# Fitting a minibinder to L-threonine 3-dehydrogenase

A surface that mixes charged, polar and oily groups poses a chemical problem: a binder must cover the oily patches while replacing the hydrogen bonds that polar groups lose when water is displaced. Here that surface is a largely helical site on L-threonine 3-dehydrogenase, and the binder has 94 residues.

Target sequence: MEFTELDRNALYDIWMSQKAKMHLTQMEMAKRLGISLHEFSALLRGNAPLTLGFVKQLCEQLHVRPRQVIPSLTERDISGSGSVYLQNRITVDGEIRNVFIEGNQVVVEYEHHLI

Starting binder: MKEKIAKLVEKAGLEIDEINEEQGELVFSTKTREKNAKKNYKKLIKLLKKEYPDYKLTPIYHIPRYDPKYKWIDVKLSKGGEKVLIEITIEPDN

Here is the predicted structure of the unmutated complex.
């Protein structure tokens, strides 16, 4: 199974939020997963391909259900259907002003306030 | 450069968790408490501008999608092929 950059971004987002919540370092998580700090960092930052095993193990350690948050793993039950319905959730740093469909794209217009 | 930047990060009041090098980019994983984050960030920027005035300094503020309460800041420092990332995890006060 090949993971996309969207999957990596989602996983990184989860890592950054959950490590802050759980007070974890990269070294502590690497030890829990049985890999080196270098391997862990490479997987998170895109210098090594994501694997299903890594994604599942990391999410388990962070108490996150990967099927709820990783786009490529987000599935619904397929009962007699040749298609699936997928959901994408987009968080913007600002006020959403407008959302519309343009072909096969979702356009989100929002206001962002600088720090 | 590694040692000098580490000293500036600590002087800014940020705690360093790890320092890594990935594909020629030097990465400092750091953290702070929410109540101190603005002060630490502003001091870091001031120190970096003073010590590396010829480097491009690019801060990026992140609000995580999964849990927006746990924000973080990336501070990128670059010149030519040299790249440094200072990643600031902001731990909420409550």
């Amino acid at each position: 199974m090949e993971f996309t950059e969207l999957d990596r971004n989602a996983l990184y987002d989860i890592w950054m939020s959950q490590k802050a919540k759980m007070h974890l370092t990269q070294m502590e998580m690497a030890k829990r997963l049985g890999i080196s700090l270098h391997e862990f960092s490479a997987l998170l930052r895109g210098n090594a391909p994501l694997t299903l095993g890594f994604v599942k193990q990391l999410c388990e350690q962070l108490h996150v259900r990967p099927r709820q948050v990783i786009p490529s793993l987000t599935e619904r039950d397929i009962s007699g259907s040749g298609s699936v319905y997928l959901q994408n959730r987009i968080t913007v740093d600002g006020e959403i002003r407008n959302v519309f469909i343009e072909g096969n794209q979702v356009v989100v217009e929002y206001e962002h306030h600088l720090i | 450069m590694k040692e000098k930047i580490a000293k500036l990060v600590e002087k800014a009041g940020l705690e360093i968790d790890e320092i890594n090098e990935e594909q020629g980019e030097l990465v400092f994983s750091t953290k702070t408490r929410e109540k101190n984050a603005k002060k630490n960030y502003k001091k870091l920027i001031k120190l970096l501008k003073k010590e590396y005035p010829d480097y491009k300094l690019t801060p990026i503020y992140h609000i995580p999608r999964y849990d927006p309460k746990y924000k973080w800041i990336d501070v990128k420092l670059s010149k030519g092929g040299e790249k440094v990332l200072i990643e600031i995890t902001i731990e909420p006060d409550n």

The structures and binding effects below, however believable, are computed rather than measured. Each trial is compared with the baseline, the best design so far. Residues belong to the binder unless assigned to the target.

## Trial 1

What does N20->D + R65->E do? Predicted affinity is essentially unchanged, and the baseline stays. D20, in strand 1, gains a hydrogen bond to target S41. Loop residue 65 loses its bond to the backbone of target R89 but keeps its own backbone bond to target D13, which needs no particular side chain. Gains and losses may cancel.

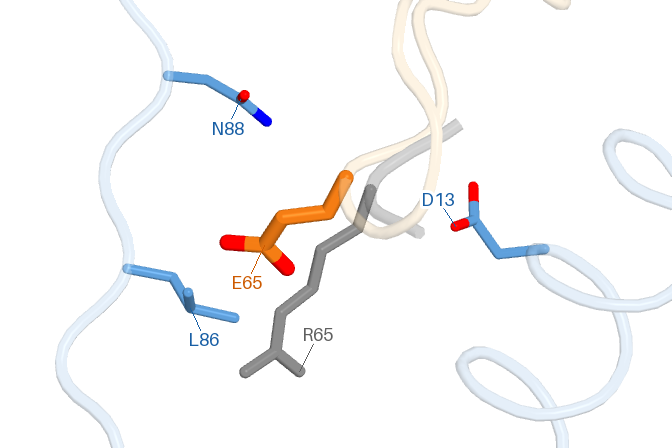
R65->E near target D13, L86 and N88, with the old binder overlaid on the new pose (old side chain gray, new orange, target blue). Throughout, dashed lines are the polar contacts of just the one model drawn; some don't hold up in repeat predictions, and the text doesn't count them.

## Trial 2

How does E18->Y + Q23->E fare? Predicted affinity rises, and this becomes the baseline. In strand 1, Y18 still rests against target Q26 but gives up glutamate's hydrogen bonds to target T25, Q26 and M27. Loop residue 23 lets go of target N47. Meanwhile, D17 and N20 gain bonds to the target's Q26 backbone and S41, respectively. These may compensate, but neither replacement can be credited alone.

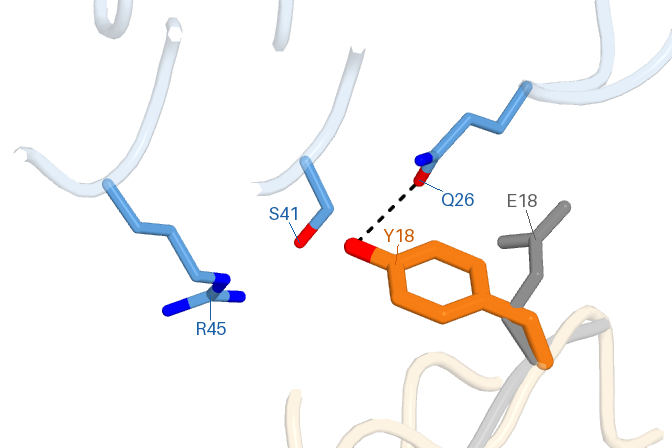
E18->Y near target Q26, S41 and R45, with the old binder overlaid on the new pose.

## Trial 3

What follows from S29->N in strand 2? The modelled interaction gets stronger, so N29 is carried forward. Serine only grazes target K19, whereas asparagine hydrogen-bonds to target Q26, plausibly because its amide reaches farther. The salt bridge to target R45 also passes from E87 to E25.

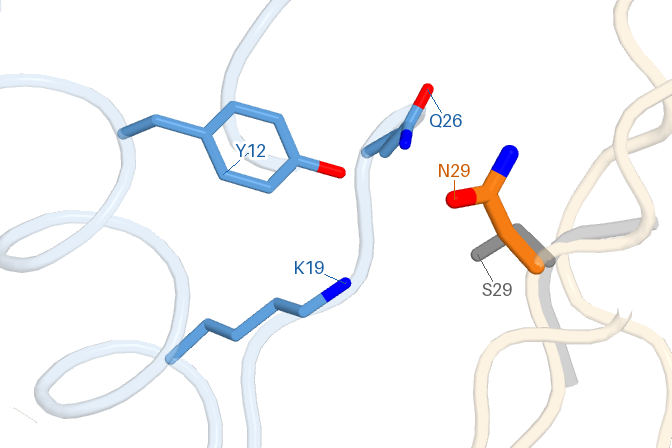
S29->N with target Y12, K19 and Q26.

## Trial 4

What is the effect of P64->S in the loop after strand 3? It is predicted to impair binding and is dropped. Proline's packing against target S17 gives way to a hydrogen bond with target D13, while neighboring Y66 and D67 lose their bonds to target D13 and Q18. In this setting, proline's rigidity may help position the loop.

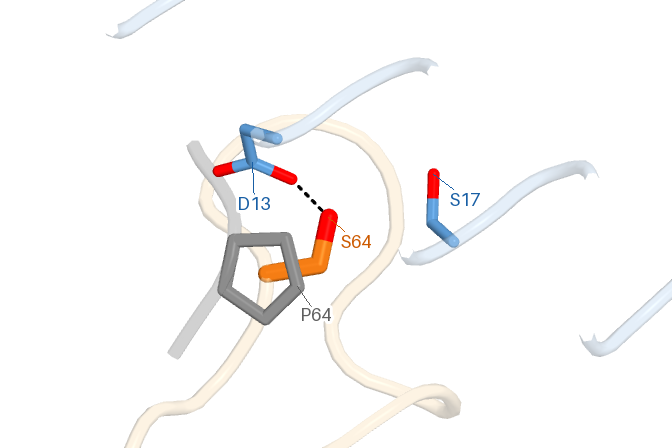
P64->S near target D13 and S17, with the old binder overlaid on the new pose.

## Trial 5

How does the same loop respond to R65->K + Y66->Q? Predicted affinity falls sharply, so the baseline stands. Y66 lies against target I14, Q18, V64 and V69; glutamine retains only V69. Both positions lose their backbone bonds to target D13, and the binder shifts. Uncovering this mostly oily patch is a likely cost, though K65 may contribute.

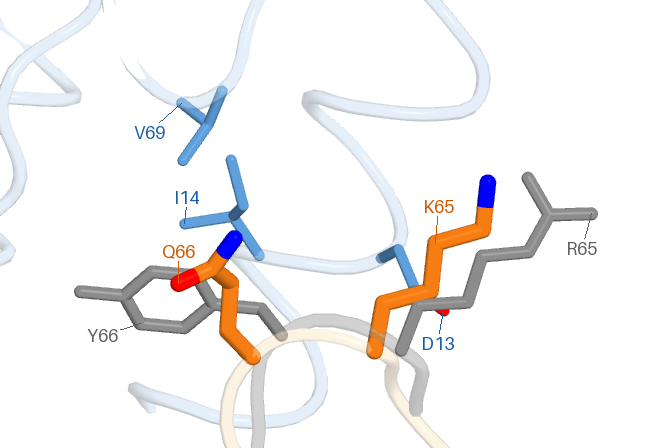
Y66->Q + R65->K near target D13, I14 and V69, with the old binder overlaid on the new pose.

## Trial 6

What about Y66->N + D67->Q + L85->K? The set is predicted to destabilize the complex greatly and is discarded. No reliable pose emerges, so only the old contacts offer clues. The loop loses Y66's ring and alters D67, which bonds to target Q18. In strand 5, K85 puts a positive charge near target R45. Any of these could matter.

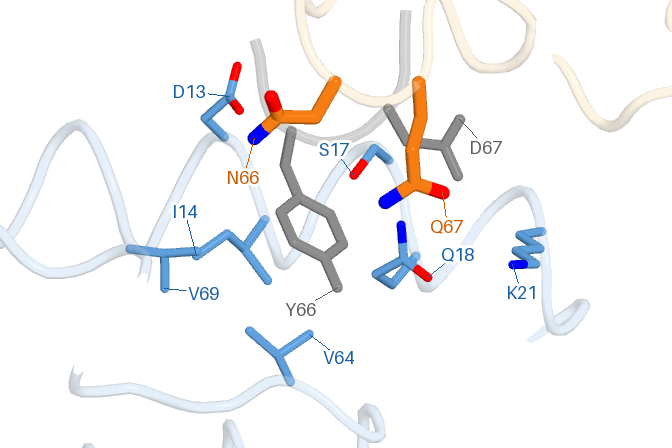
Y66->N + D67->Q overlaid on the baseline pose, near target D13, I14, Q18, V64 and V69.

## Trial 7

What comes of E22->Y + E25->Y + P64->Y? The modelled interaction gets far weaker, with no dependable placement, and the baseline remains. In the baseline, E22 in strand 1 bonds to target N47, E25 in strand 2 pairs with target R45, and P64 touches target S17. Tyrosines remove both charges and may crowd the surface.

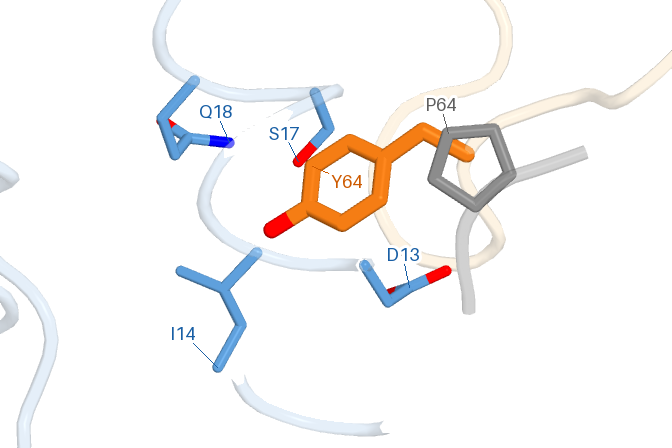
P64->Y overlaid on the baseline pose, near target D13, I14, S17 and Q18.

## Trial 8

How does strand 5 take E87->G + E91->Y? Predicted affinity drops steeply, the binder's position becomes uncertain, and neither replacement is kept. E87 normally bonds to target Y12 and lies against target M16, while E91 bonds to target H23. Glycine offers no side chain and can loosen a strand, and tyrosine may suit target H23 poorly.

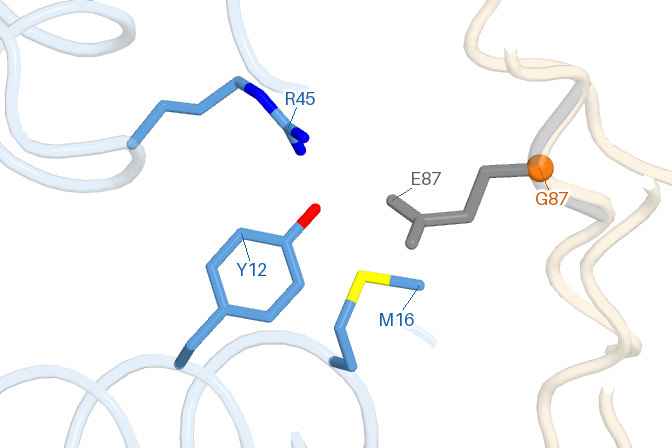
E87->G overlaid on the baseline pose, near target Y12, M16 and R45.

## Trial 9

What does the loop replacement E23->N change? Predicted binding holds about level, and E23 stays. Asparagine turns a faint contact with target N47 into a hydrogen bond, but E25 loses its salt bridge to target R45, perhaps offsetting the gain.

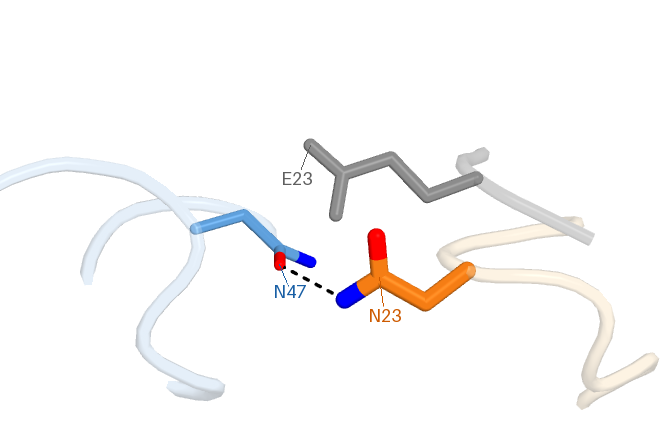
E23->N with target N47.

## Trial 10

Where does E25->Y + Y66->F + D67->N lead? It is predicted to impair binding severely and is set aside without a trustworthy pose. It removes the charges of E25 and D67, partners of target R45 and Q18, along with Y66's hydroxyl. Keeping a ring at 66 is therefore not enough here, though phenylalanine itself may be blameless.

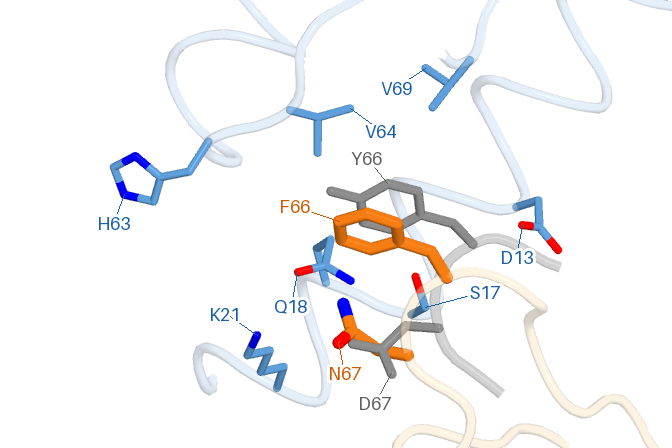
Y66->F + D67->N overlaid on the baseline pose, near target D13, Q18, K21, V64 and V69.

## Trial 11

What results from Y18->E + P64->S + R65->H? The combination is predicted to stabilize the complex and becomes the baseline. Where Y18 leans on target L37, E18 keeps that contact and bonds to target T25 and the backbone of target Q26 and M27. Backbone NH groups are natural partners for a carboxylate. S64 bonds to target D13, and H65 adds packing and a hydrogen bond at target T91.

The binder shifts, and N29 loses its bond to target Q26. Since P64->S alone lowers predicted affinity in trial 4, the other replacements probably either outweigh it or change its setting.

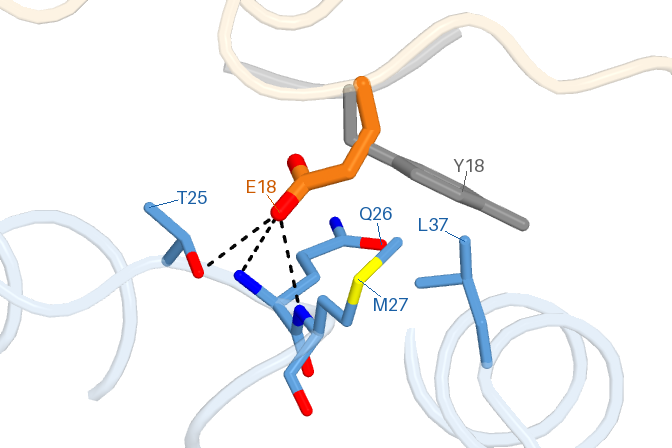
Y18->E near target T25, Q26, M27 and L37, with the old binder overlaid on the new pose.

## Trial 12

What happens with S64->R? The modelled interaction weakens drastically, leaving no credible pose, so S64 stays. Arginine might seem a good partner for target D13, to which serine bonds, but it is probably too large for this spot beside the target helix.

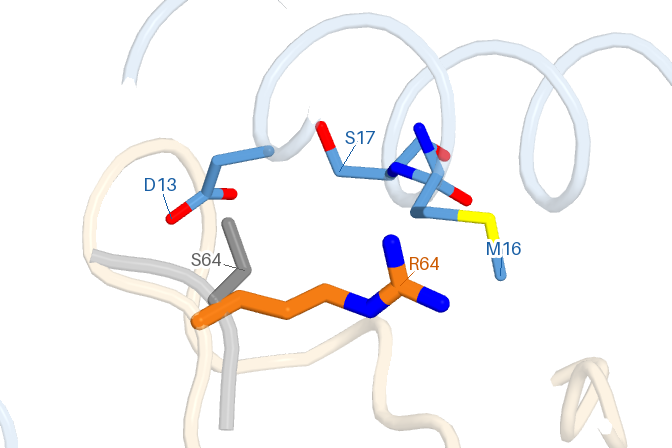
S64->R overlaid on the baseline pose, near target D13, M16 and S17.

## Trial 13

How does D17->N in strand 1 compare? Predicted affinity hardly moves, and the baseline is retained. Both side chains rest against target T25, suggesting that this contact does not need a charge.

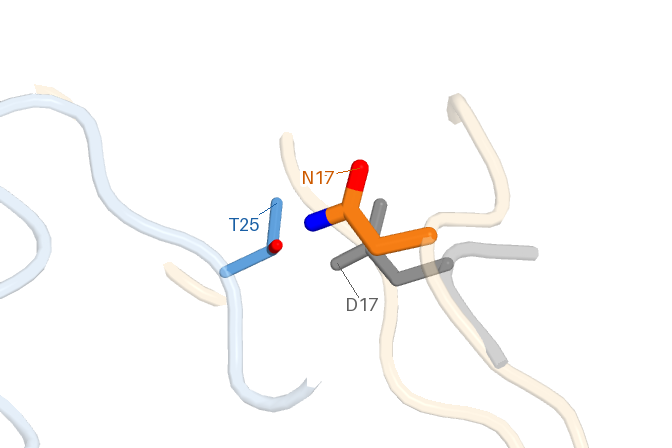
D17->N with target T25.

## Trial 14

What does N29->L + H65->Y + G80->D bring? Predicted affinity falls, and the set is dropped. L29 settles against target Q26, but Y65 loses histidine's contacts with target T91. Loop position 80 makes no lasting target contact either way. As the binder shifts, E22 also loses its bond to target N47. These losses may outweigh the new packing.

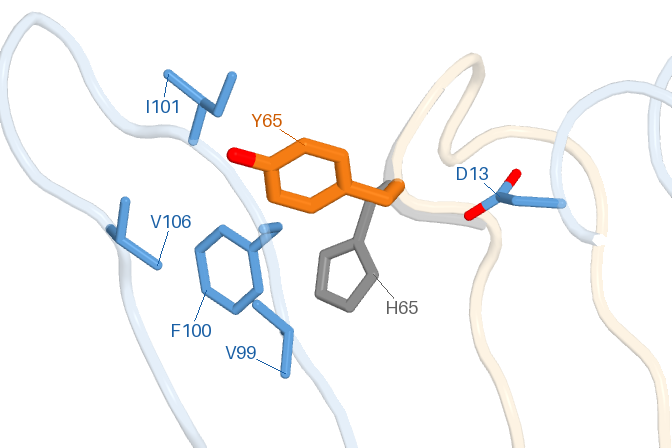
H65->Y near target D13, V99, F100, I101 and V106, with the old binder overlaid on the new pose.

## Trial 15

How does Y41->L + Y66->D turn out? The pair is predicted to destabilize the complex, so both tyrosines stay. In helix 2, L41 loses tyrosine's contact with target I115. D66 still touches target I14 and bonds to target D13, S17 and Q18, but leaves target V64 and V69. The added hydrogen bonds apparently cannot repay the lost packing at the two sites.

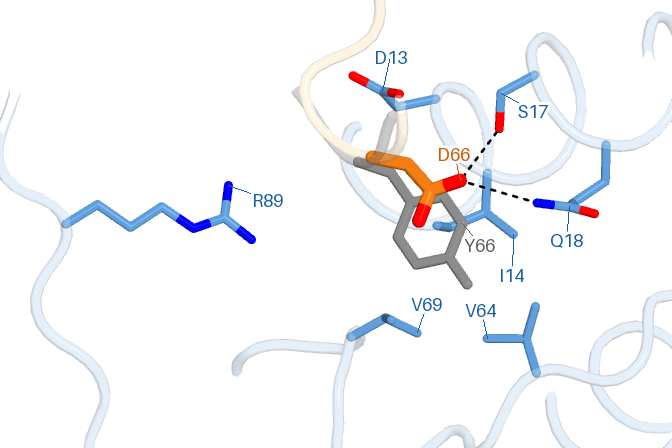
Y66->D with target D13, I14, S17, Q18, V64 and V69.

## Trial 16

What is the outcome of E18->F + S64->W + H65->R? Predicted affinity falls steeply, no convincing pose is found, and the baseline stands. F18 cannot make glutamate's hydrogen bonds, and R65 displaces the partner of target T91. Because earlier baselines accommodate an aromatic at 18 and arginine at 65, bulky W64 is the leading suspect, though it is not tested alone.

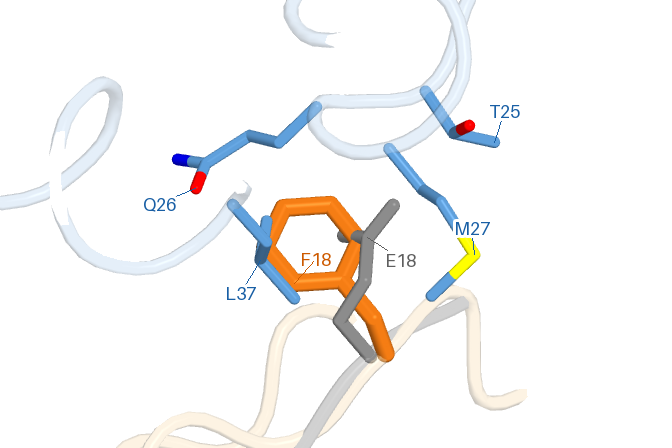
E18->F overlaid on the baseline pose, near target T25, Q26, M27 and L37.

## What the target wants

The best design comes from trial 11 and differs from the start by Q23->E + S29->N + P64->S + R65->H. It is predicted to bind far better, with a confidently modelled interface.

Final binder: MKEKIAKLVEKAGLEIDEINEEEGELVFNTKTREKNAKKNYKKLIKLLKKEYPDYKLTPIYHISHYDPKYKWIDVKLSKGGEKVLIEITIEPDN

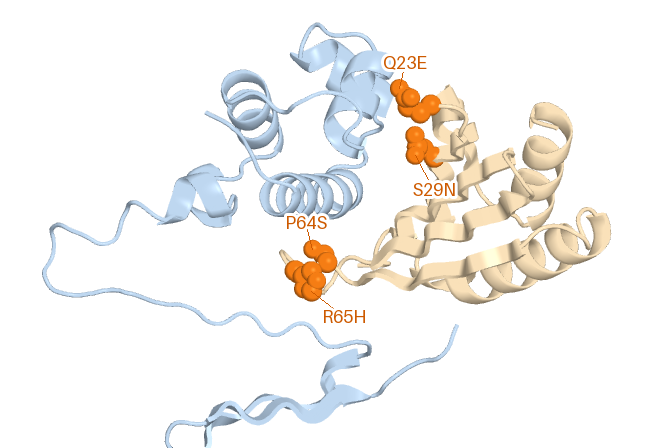
The final complex, with the target pale blue, the binder pale orange and side chains that differ from the start as orange spheres.

The predictions favor tyrosine at 66 over target I14, V64 and V69, with further aromatic packing from Y41 and Y61 at target I115, and from Y70 and W72 along the helix bearing target M16 and A20. They favor a small residue at 64, with serine succeeding alongside E18 and H65, the latter reaching target T91.

Around this packing, the favored design places glutamates: E18 at target T25 to M27, E22 at target S41 and N47, E87 at target Y12 and R45, and E91 at target H23. Asparagine is preferred to serine at 29, although its bond to target Q26 does not persist. Positions 17 and 23 tolerate an acid or an amide.

The predictions argue against bulk at 64, smaller polar residues at 66, and stripping several acidic contacts at once. Much of this evidence comes from combined replacements, so individual roles remain inferences.